Engineer: The target is a PIN domain nuclease from a Cytophagales toxin-antitoxin system: MTYLLDTHTLIWALTDFEKLPINVQQILENKSNAIVVSALSFWEMSIKRSIQKLDLNGADPEDFVLAALKSDFNILPLSYELCSSFHKLSATHHKDPFDRMLIWQALRQKCSLITIDKNIRKYTSEGLQVVW

The starting antibody Fv, numbered sequentially along each chain, is: VH: EVQLVESGGGLVQPGGSLRLSCAASGFILKFRSMNWVRQAPGKGLEWVGQINSDIVFITTHYAESVKGRFTISRDDSKNSLYLQMNSLKTEDTAVYYCARLSARQKSFEYWGQGTTVTVSS VL: DIVMTQTPLSLSVTPGQPASISCKSSQSLLESDGKTYLNWVLQKPGQSPQRLIYELSKRSSGVPDRFSGSGSGTDFTLKISRVEAEDVGVYYCMQAVKGITFGQGTKLEIK

Backbone model:
Amino acid sequence: MTYLLDTHTLIWALTDFEKLPINVQQILENKSNAIVVSALSFWEMSIKRSIQKLDLNGADPEDFVLAALKSDFNILPLSYELCSSFHKLSATHHKDPFDRMLIWQALRQKCSLITIDKNIRKYTSEGLQVVW
Amino acid sequence: EVQLVESGGGLVQPGGSLRLSCAASGFILKFRSMNWVRQAPGKGLEWVGQINSDIVFITTHYAESVKGRFTISRDDSKNSLYLQMNSLKTEDTAVYYCARLSARQKSFEYWGQGTTVTVSS
Amino acid sequence: DIVMTQTPLSLSVTPGQPASISCKSSQSLLESDGKTYLNWVLQKPGQSPQRLIYELSKRSSGVPDRFSGSGSGTDFTLKISRVEAEDVGVYYCMQAVKGITFGQGTKLEIK
């Protein structure tokens, strides 16, 4: 199974693993699962850090890139095909552009999205698989 | 399923050095708080040190009795924990256990079988 | 550091009889989440330590229900309702709330 982490889940996986639900911990420790992270998450970290909306305890978003790669997470790019087709995500359950793009990437690349966010769970009506 | 296997114990003279290893299986070691605990002959359990589960900011902590002499590290590719022991003293004679701490439960879930270190002239 | 003090340090029990071990901590182990993080560890003769009780009263997997943990923020008790020969060993209370510290151990023997 292929699992896409949201930004919050990624941060916890790399810094506070045991804060994750037990089933999420098991997914991340199962070597048969492919764990993926979007380039979008690192962009979100970088933006939120620059506007002082995210405290990474002195770490840079680049440190999270290195830690993700060391954890055998695959980093998915944002292709122009993915970005230009985003308008086809018709549901507008909320407005966070990072969440909506992440949802679109999960749908298009057929990943299960690991997230605590209840607003993202509303996109199961669009075929999104959500785990928490 | 979860196993911790220590190795590298032996006889060493005071002032010497020794490196202990703990091979982990059934889990990914770097996601967990890993600890060394020792037991001197006929004595109780004494915590030695810890490496945390934060792989962005790796931190280690040590008991005052070993600080500056012992160093905990890990090798993620080998899923292994290490204890480098320098400037050994006779008081460091003990069985050394590798143990996994659950941060959520604040308890040692798993213990290894131990490896014996003897420091004597 | 949180000091953990056990009494008694040695206990000799006739098989089938109850046993009780006390542990006191120098600081409360009750956390803001409402849980008390007191642990009991058993080391049988010739074996490595093993988790017995965690979060005050929760038995680890495979631990018989004759073992029970109880207590308050600083005063704790491990009870064995009917001691069996396989219960021989040294019992440690411990905490990992602030640093990591163990009690001195209580050696349980069979008469």
């Amino acid at each position: 199974m292929t699992y896409l982490l949201d930004t919050h889940t990624l941060i916890w996986a790399l810094t506070d693993f045991e804060k994750l639900p037990i089933n999420v911990q098991q997914i991340l420790e199962n070597k048969s699962n492919a764990i993926v992270v979007s380039a979008l998450s690192f962009w979100e970290m970088s933006i939120k850090r620059s506007i002082q909306k995210l405290d990474l305890n002195g770490a840079d978003p680049e440190d999270f890139v290195l830690a993700a790669l060391k954890s055998d997470f695959n980093i998915l790019p944002l292709s122009y095909e993915l970005c230009s087709s985003f308008h086809k995500l018709s549901a507008t359950h909320h407005k966070d552009p990072f969440d909506r793009m992440l949802i679109w990437q999960a749908l298009r690349q057929k990943c299960s999205l690991i997230t605590i966010d209840k607003n993202i769970r509303k996109y199961t009506s669009e075929g999104l698989q959500v785990v928490w | 399923e979860v196993q911790l296997v220590e190795s590298g114990g032996g006889l060493v003279q005071p002032g010497g050095s020794l490196r202990l290893s703990c091979a982990a299986s059934g889990f990914i070691l770097k996601f967990r708080s890993m600890n060394w605990v020792r037991q001197a002959p006929g004595k109780g359990l004494e915590w030695v040190g810890q490496i945390n589960s934060d792989i962005v900011f790796i931190t280690t902590h040590y008991a005052e009795s070993v600080k500056g002499r012992f160093t905990i590290s890990r090798d993620d590719s080998k899923n292994s924990l290490y204890l480098q022991m320098n400037s050994l003293k006779t008081e460091d004679t003990a069985v050394y256990y590798c143990a996994r701490l659950s941060a959520r439960q604040k308890s040692f879930e798993y213990w290894g079988q131990g490896t014996t270190v003897t420091v004597s002239s | 550091d949180i000091v953990m003090t056990q009494t008694p340090l040695s206990l000799s029990v006739t098989p089938g009889q109850p046993a009780s071990i006390s542990c006191k901590s120098s600081q409360s182990l009750l956390e803001s989440d409402g849980k008390t993080y007191l642990n009991w560890v058993l080391q049988k003769p010739g074996q490595s330590p093993q988790r017995l009780i965690y979060e005050l009263s929760k038995r680890s997997s495979g631990v018989p229900d004759r073992f029970s943990g109880s207590g308050s923020g600083t005063d704790f008790t491990l009870k064995i309702s009917r001691v069996e020969a396989e219960d021989v060993g040294v019992y440690y209370c411990m905490q990992a709330v602030k640093g990591i510290t163990f009690g001195q151990g209580t050696k349980l023997e069979i008469k």

Analyst: All structures and binding changes here are computed predictions, not measurements.

Engineer: Would heavy-chain V56W help or hurt the interaction with the target?

Analyst: Hurt, and badly, by the prediction. In CDR-H2, V56 rests against T15 and F64, both in target helices. With tryptophan, the antibody can no longer be placed reliably on the target. The likely reason is that a space suited to valine cannot accommodate the large indole ring.

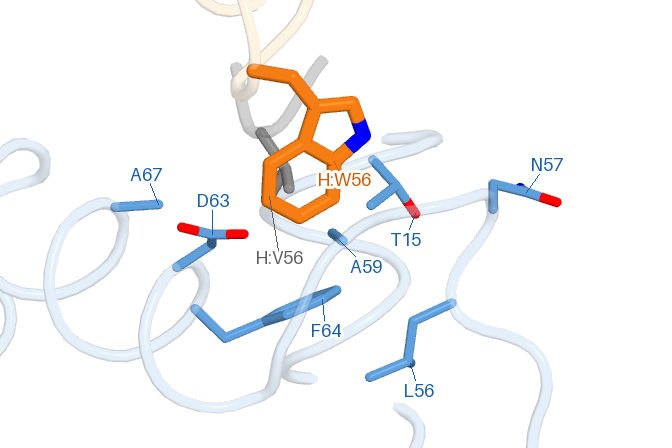
Heavy-chain V56W, with the old side chain gray, the new one orange, and target residues including T15, D63 and F64 blue. The close-ups each come from a single predicted structure, whose polar contacts are dashed; the text counts only contacts that most of the models share.

Engineer: Does heavy-chain R32K leave binding intact?

Analyst: No, it severely impairs predicted binding. This CDR-H1 arginine lies against target F17, forms salt bridges with E18 and E29, and hydrogen-bonds to Q25. The lysine mutant has no dependable binding geometry despite keeping the charge. That suggests the site needs arginine's reach and its flat guanidinium group, which can donate hydrogen bonds in several directions.

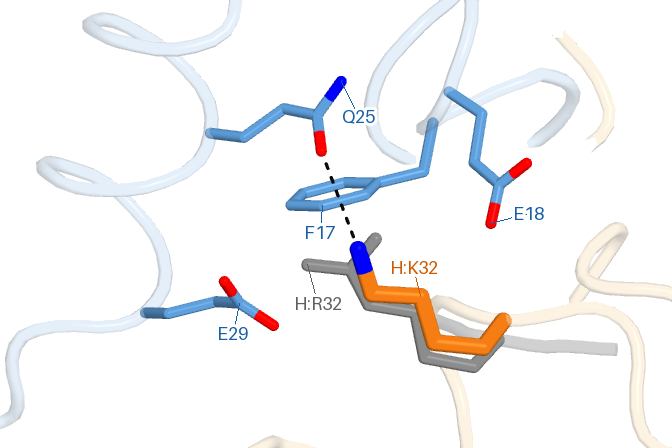
Heavy-chain R32K with target F17, E18, Q25 and E29.

Engineer: Is heavy-chain D54P harmful or helpful?

Analyst: Harmful, apparently, as modelled. D54 in CDR-H2 sits against target T15, and the mutant's placement is too uncertain to assign new contacts. Proline restricts the backbone and lacks an amide hydrogen, so it may distort the loop where neighbouring heavy-chain I55 hydrogen-bonds to the backbone of target L14.

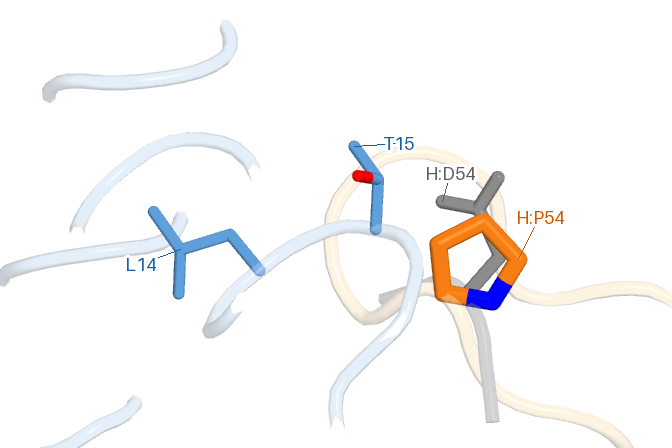
Heavy-chain D54P beside target L14 and T15.

Engineer: Imagine a mutant that differs from the parent sequence only by heavy-chain R32H. How would its affinity compare?

Analyst: Its predicted affinity is lower. Arginine's network with target F17, E18, Q25 and E29 gives way to an uncertain arrangement. Histidine is shorter and mostly neutral, so it is probably a poor partner for the glutamates. The starting design remains the parent sequence.

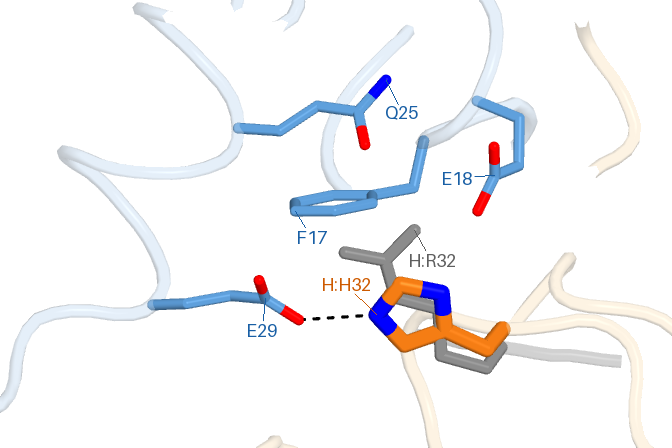
Heavy-chain R32H with target F17, E18, Q25 and E29.

Engineer: Does binding survive heavy-chain S102I intact?

Analyst: Yes, predicted binding is about the same, and the replacement is not kept. This CDR-H3 serine hydrogen-bonds to target E18, whereas isoleucine only grazes it. The backbone of heavy-chain R104 also loses its hydrogen bond to E18. These bonds seem to add little net strength, perhaps because water can satisfy the same groups.

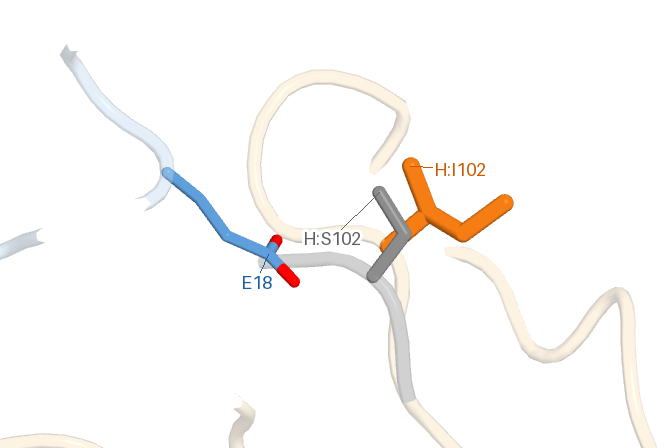
Heavy-chain S102I near target E18.

Engineer: Would heavy-chain I55L help or hurt the interaction?

Analyst: Help, according to the prediction. This CDR-H2 residue keeps its backbone-to-backbone hydrogen bond with target L14, while its packing shifts from target A67 to L14 itself. Leucine is the same size as isoleucine but branches farther from the backbone, which may fit this hydrophobic spot better. I55L joins the parent sequence.

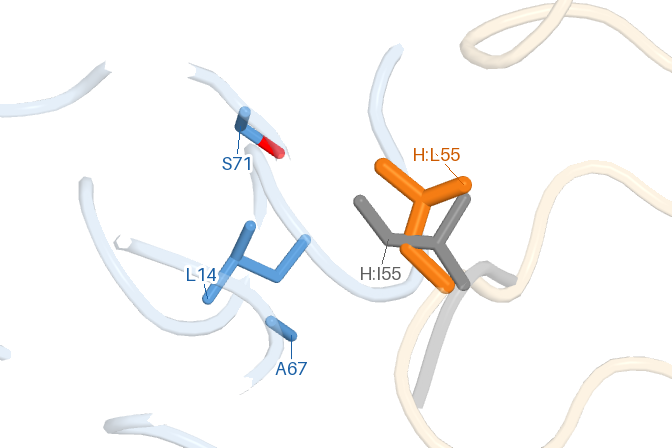
Heavy-chain I55L with target L14, A67 and S71.

Engineer: On that background, does heavy-chain I28V leave binding intact?

Analyst: Yes, and it improves predicted binding. In CDR-H1, either residue leans on target E29 and hydrogen-bonds to it through the backbone. The difference appears nearby, where heavy-chain F31 now meets E29 too. Trimming a carbon may let the loop settle more snugly. I28V is carried forward with I55L.

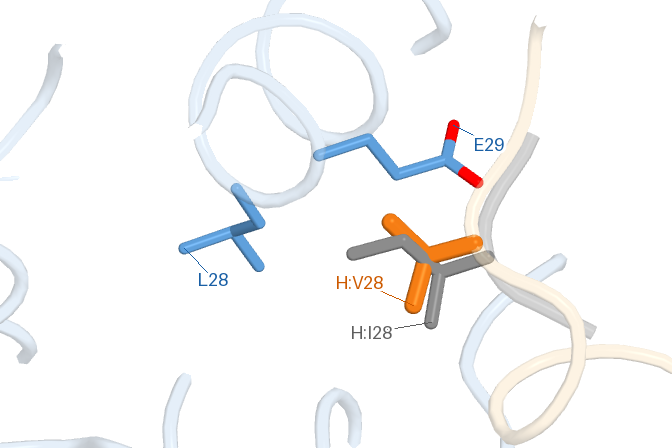
Heavy-chain I28V beside target L28 and E29.

Engineer: Is heavy-chain F31M harmful or helpful?

Analyst: Very harmful, the prediction suggests. The CDR-H1 phenylalanine presses against target F17 and E29, and with methionine no trustworthy bound arrangement emerges. Methionine is also hydrophobic, but it is flexible, so the broad, rigid face of the aromatic ring is probably what matters.

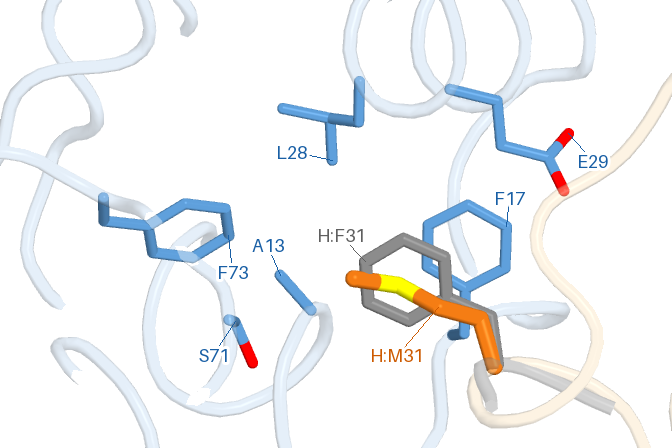
Heavy-chain F31M with target residues including F17, L28 and E29.

Engineer: Suppose the only change to the parent sequence is heavy-chain D54N. How would affinity compare?

Analyst: Higher affinity is predicted. Asparagine lies against target T15 just as aspartate does, so the contacts do not explain the gain. One possibility is that a neutral amide is easier to withdraw from water than a charged carboxylate, while preserving the backbone freedom that proline removes. D54N enters the parent sequence.

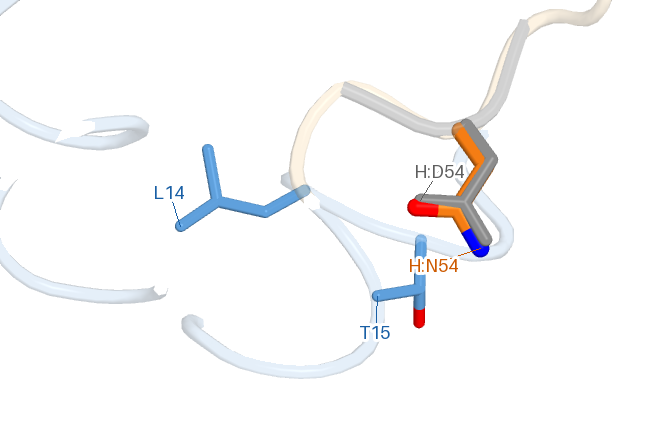
Heavy-chain D54N beside target L14 and T15.

Engineer: Does binding survive heavy-chain L101V intact?

Analyst: Yes, essentially intact as computed. Both leucine and valine at this CDR-H3 position only brush target E18, so shortening the side chain presumably has little contact to disturb. The parent sequence keeps leucine.

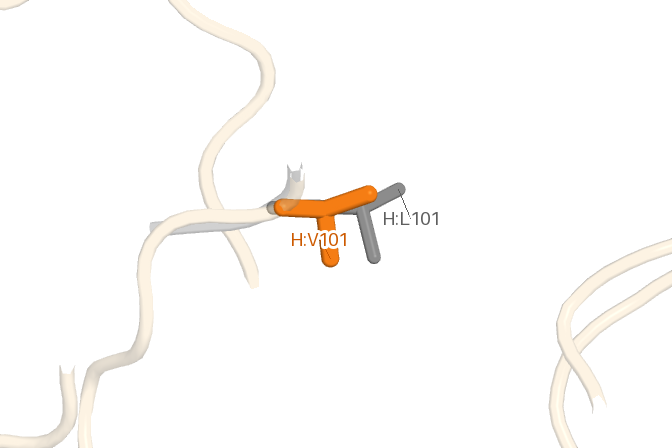
Heavy-chain L101V, with no target residue near enough to be drawn.

Engineer: Would heavy-chain R104E help or hurt?

Analyst: Neither, really, in the prediction. R104 in CDR-H3 hydrogen-bonds to target E18 through its own backbone and also bonds to E18's backbone. Glutamate gives up those bonds and rests against target E18 and K19. The new packing may offset the loss, or the position may contribute little. Either way, its positive charge looks dispensable, though arginine stays.

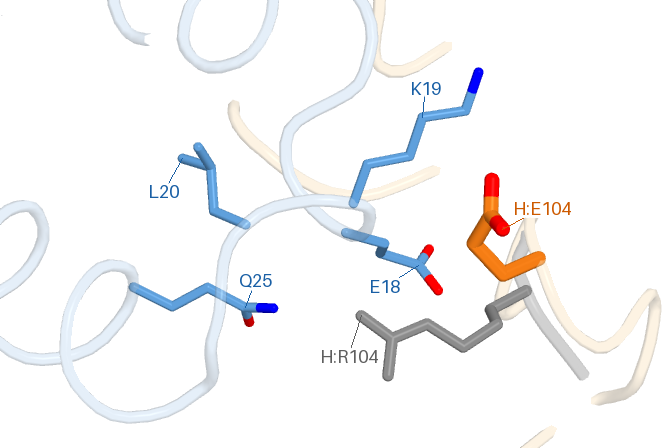
Heavy-chain R104E with target E18, K19, L20 and Q25.

Engineer: Does heavy-chain S102R leave binding intact?

Analyst: No, it impairs modelled binding. Serine's hydrogen bond to target E18 disappears, and arginine merely skims E18 and I22 without forming a salt bridge. Since isoleucine loses that bond at no clear cost, the penalty more likely comes from accommodating a long, charged side chain that finds no partner.

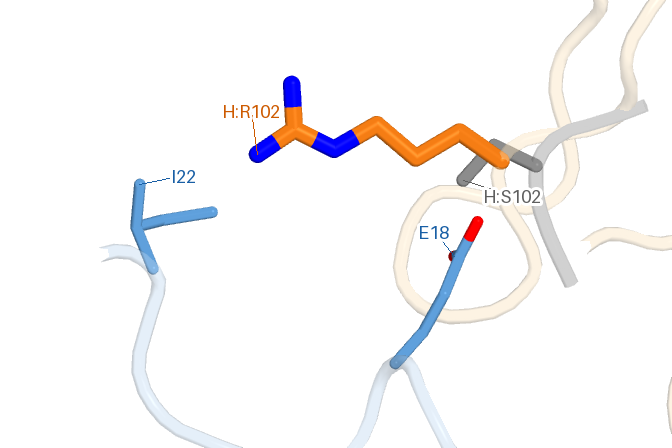
Heavy-chain S102R near target E18 and I22.

Engineer: Is heavy-chain F57S harmful or helpful?

Analyst: Neither, apparently, as predicted binding hardly moves. This CDR-H2 ring covers G58 and A59 in a target loop, while serine makes no consistent contact. I infer that this packing is peripheral, and that even a large aromatic residue can touch the target without contributing much. The replacement is not adopted.

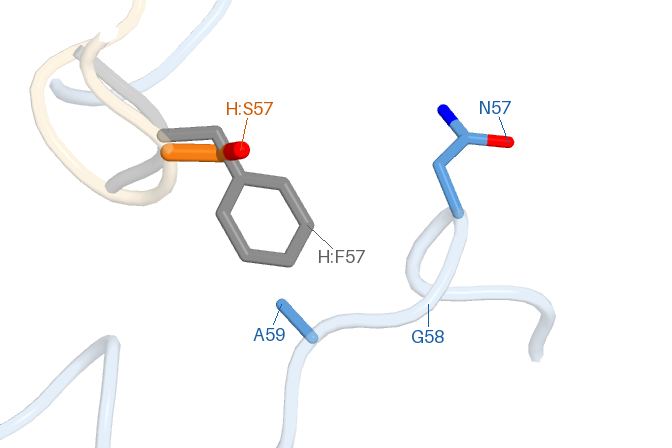
Heavy-chain F57S with target N57, G58 and A59.

Engineer: Picture the parent sequence with only heavy-chain V56F added. How would its affinity compare?

Analyst: Much lower affinity is expected. Valine fits against target T15, D63 and F64, and phenylalanine reaches L14, A59 and A67 as well. Elsewhere, heavy-chain K30 gains a hydrogen bond to target S71, but heavy-chain F31 loses its packing against target E29. As with tryptophan, excess bulk is the likely problem, and the added contacts may reflect crowding that shifts the antibody.

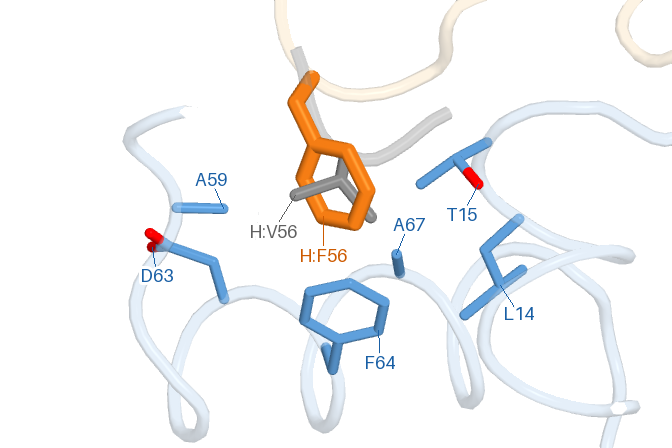
Heavy-chain V56F among target L14, T15, A59, D63, F64 and A67.

Engineer: Does binding survive heavy-chain F31T intact?

Analyst: No, it is predicted to weaken sharply. Threonine still meets target F17 but no longer E29. Heavy-chain K30 also loses its packing against target S71, and the backbone of heavy-chain R104 loses its bond to target E18. Together with the methionine result, this suggests that the ring helps seat the wider interface.

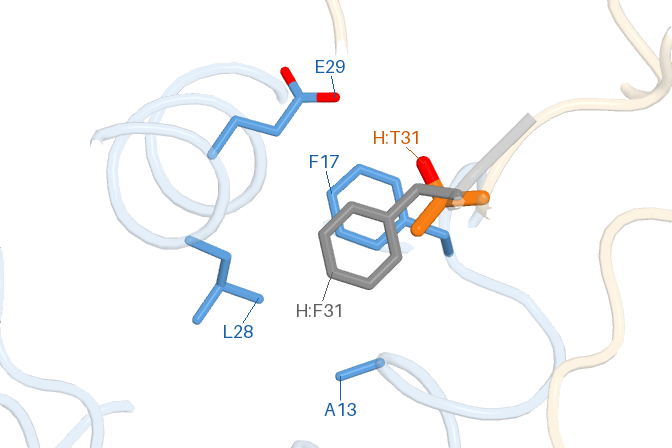
Heavy-chain F31T with target A13, F17, L28 and E29.

Engineer: Would heavy-chain F27H help or hurt the interaction?

Analyst: Hurt, going by the prediction. Both residues make only glancing contact with target E29, and heavy-chain K30 even gains a hydrogen bond to the backbone of target S71, so the contacts leave the decline unexplained. Phenylalanine may support the shape of CDR-H1 better than the more polar histidine.

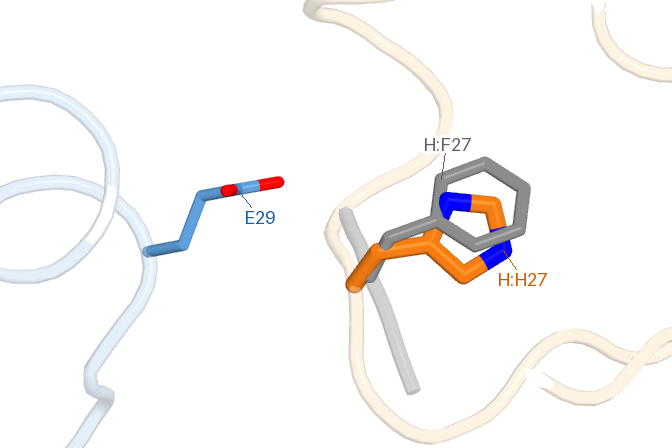
Heavy-chain F27H near target E29.

Engineer: Which design ranks highest overall?

Analyst: The one with heavy-chain I28V+D54N+I55L and an unchanged light-chain sequence. It is predicted to bind far better than the start, with a confidently modelled interface: VH: EVQLVESGGGLVQPGGSLRLSCAASGFVLKFRSMNWVRQAPGKGLEWVGQINSNLVFITTHYAESVKGRFTISRDDSKNSLYLQMNSLKTEDTAVYYCARLSARQKSFEYWGQGTTVTVSS VL: DIVMTQTPLSLSVTPGQPASISCKSSQSLLESDGKTYLNWVLQKPGQSPQRLIYELSKRSSGVPDRFSGSGSGTDFTLKISRVEAEDVGVYYCMQAVKGITFGQGTKLEIK

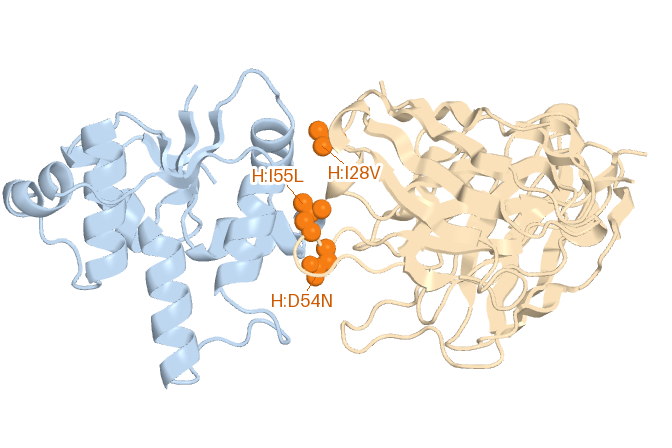
The whole complex, with the target pale blue, the binder pale orange, and the side chains of heavy-chain I28V+D54N+I55L as orange spheres.

Engineer: What does this target want from a binder?

Analyst: The predictions favor an interface carried by heavy-chain CDR-H1 and CDR-H2. In CDR-H1, that means phenylalanine at 31 against target F17 and E29, arginine at 32 reaching target F17, Q25 and E29, a compact valine at 28, and phenylalanine retained at 27. In CDR-H2, it means neutral asparagine at 54 beside target T15, leucine at 55 on target L14, and a small hydrophobic valine at 56 against target T15, D63 and F64.

Heavy-chain positions 57, 101 and 104 tolerate the replacements tried, and 102 accepts isoleucine. The predictions argue against large aromatics at heavy-chain 56, methionine or threonine at 31, lysine or histidine at 32, proline at 54, histidine at 27 and arginine at 102. At the sensitive positions, they favor a close match in shape over similar chemistry or extra contacts alone.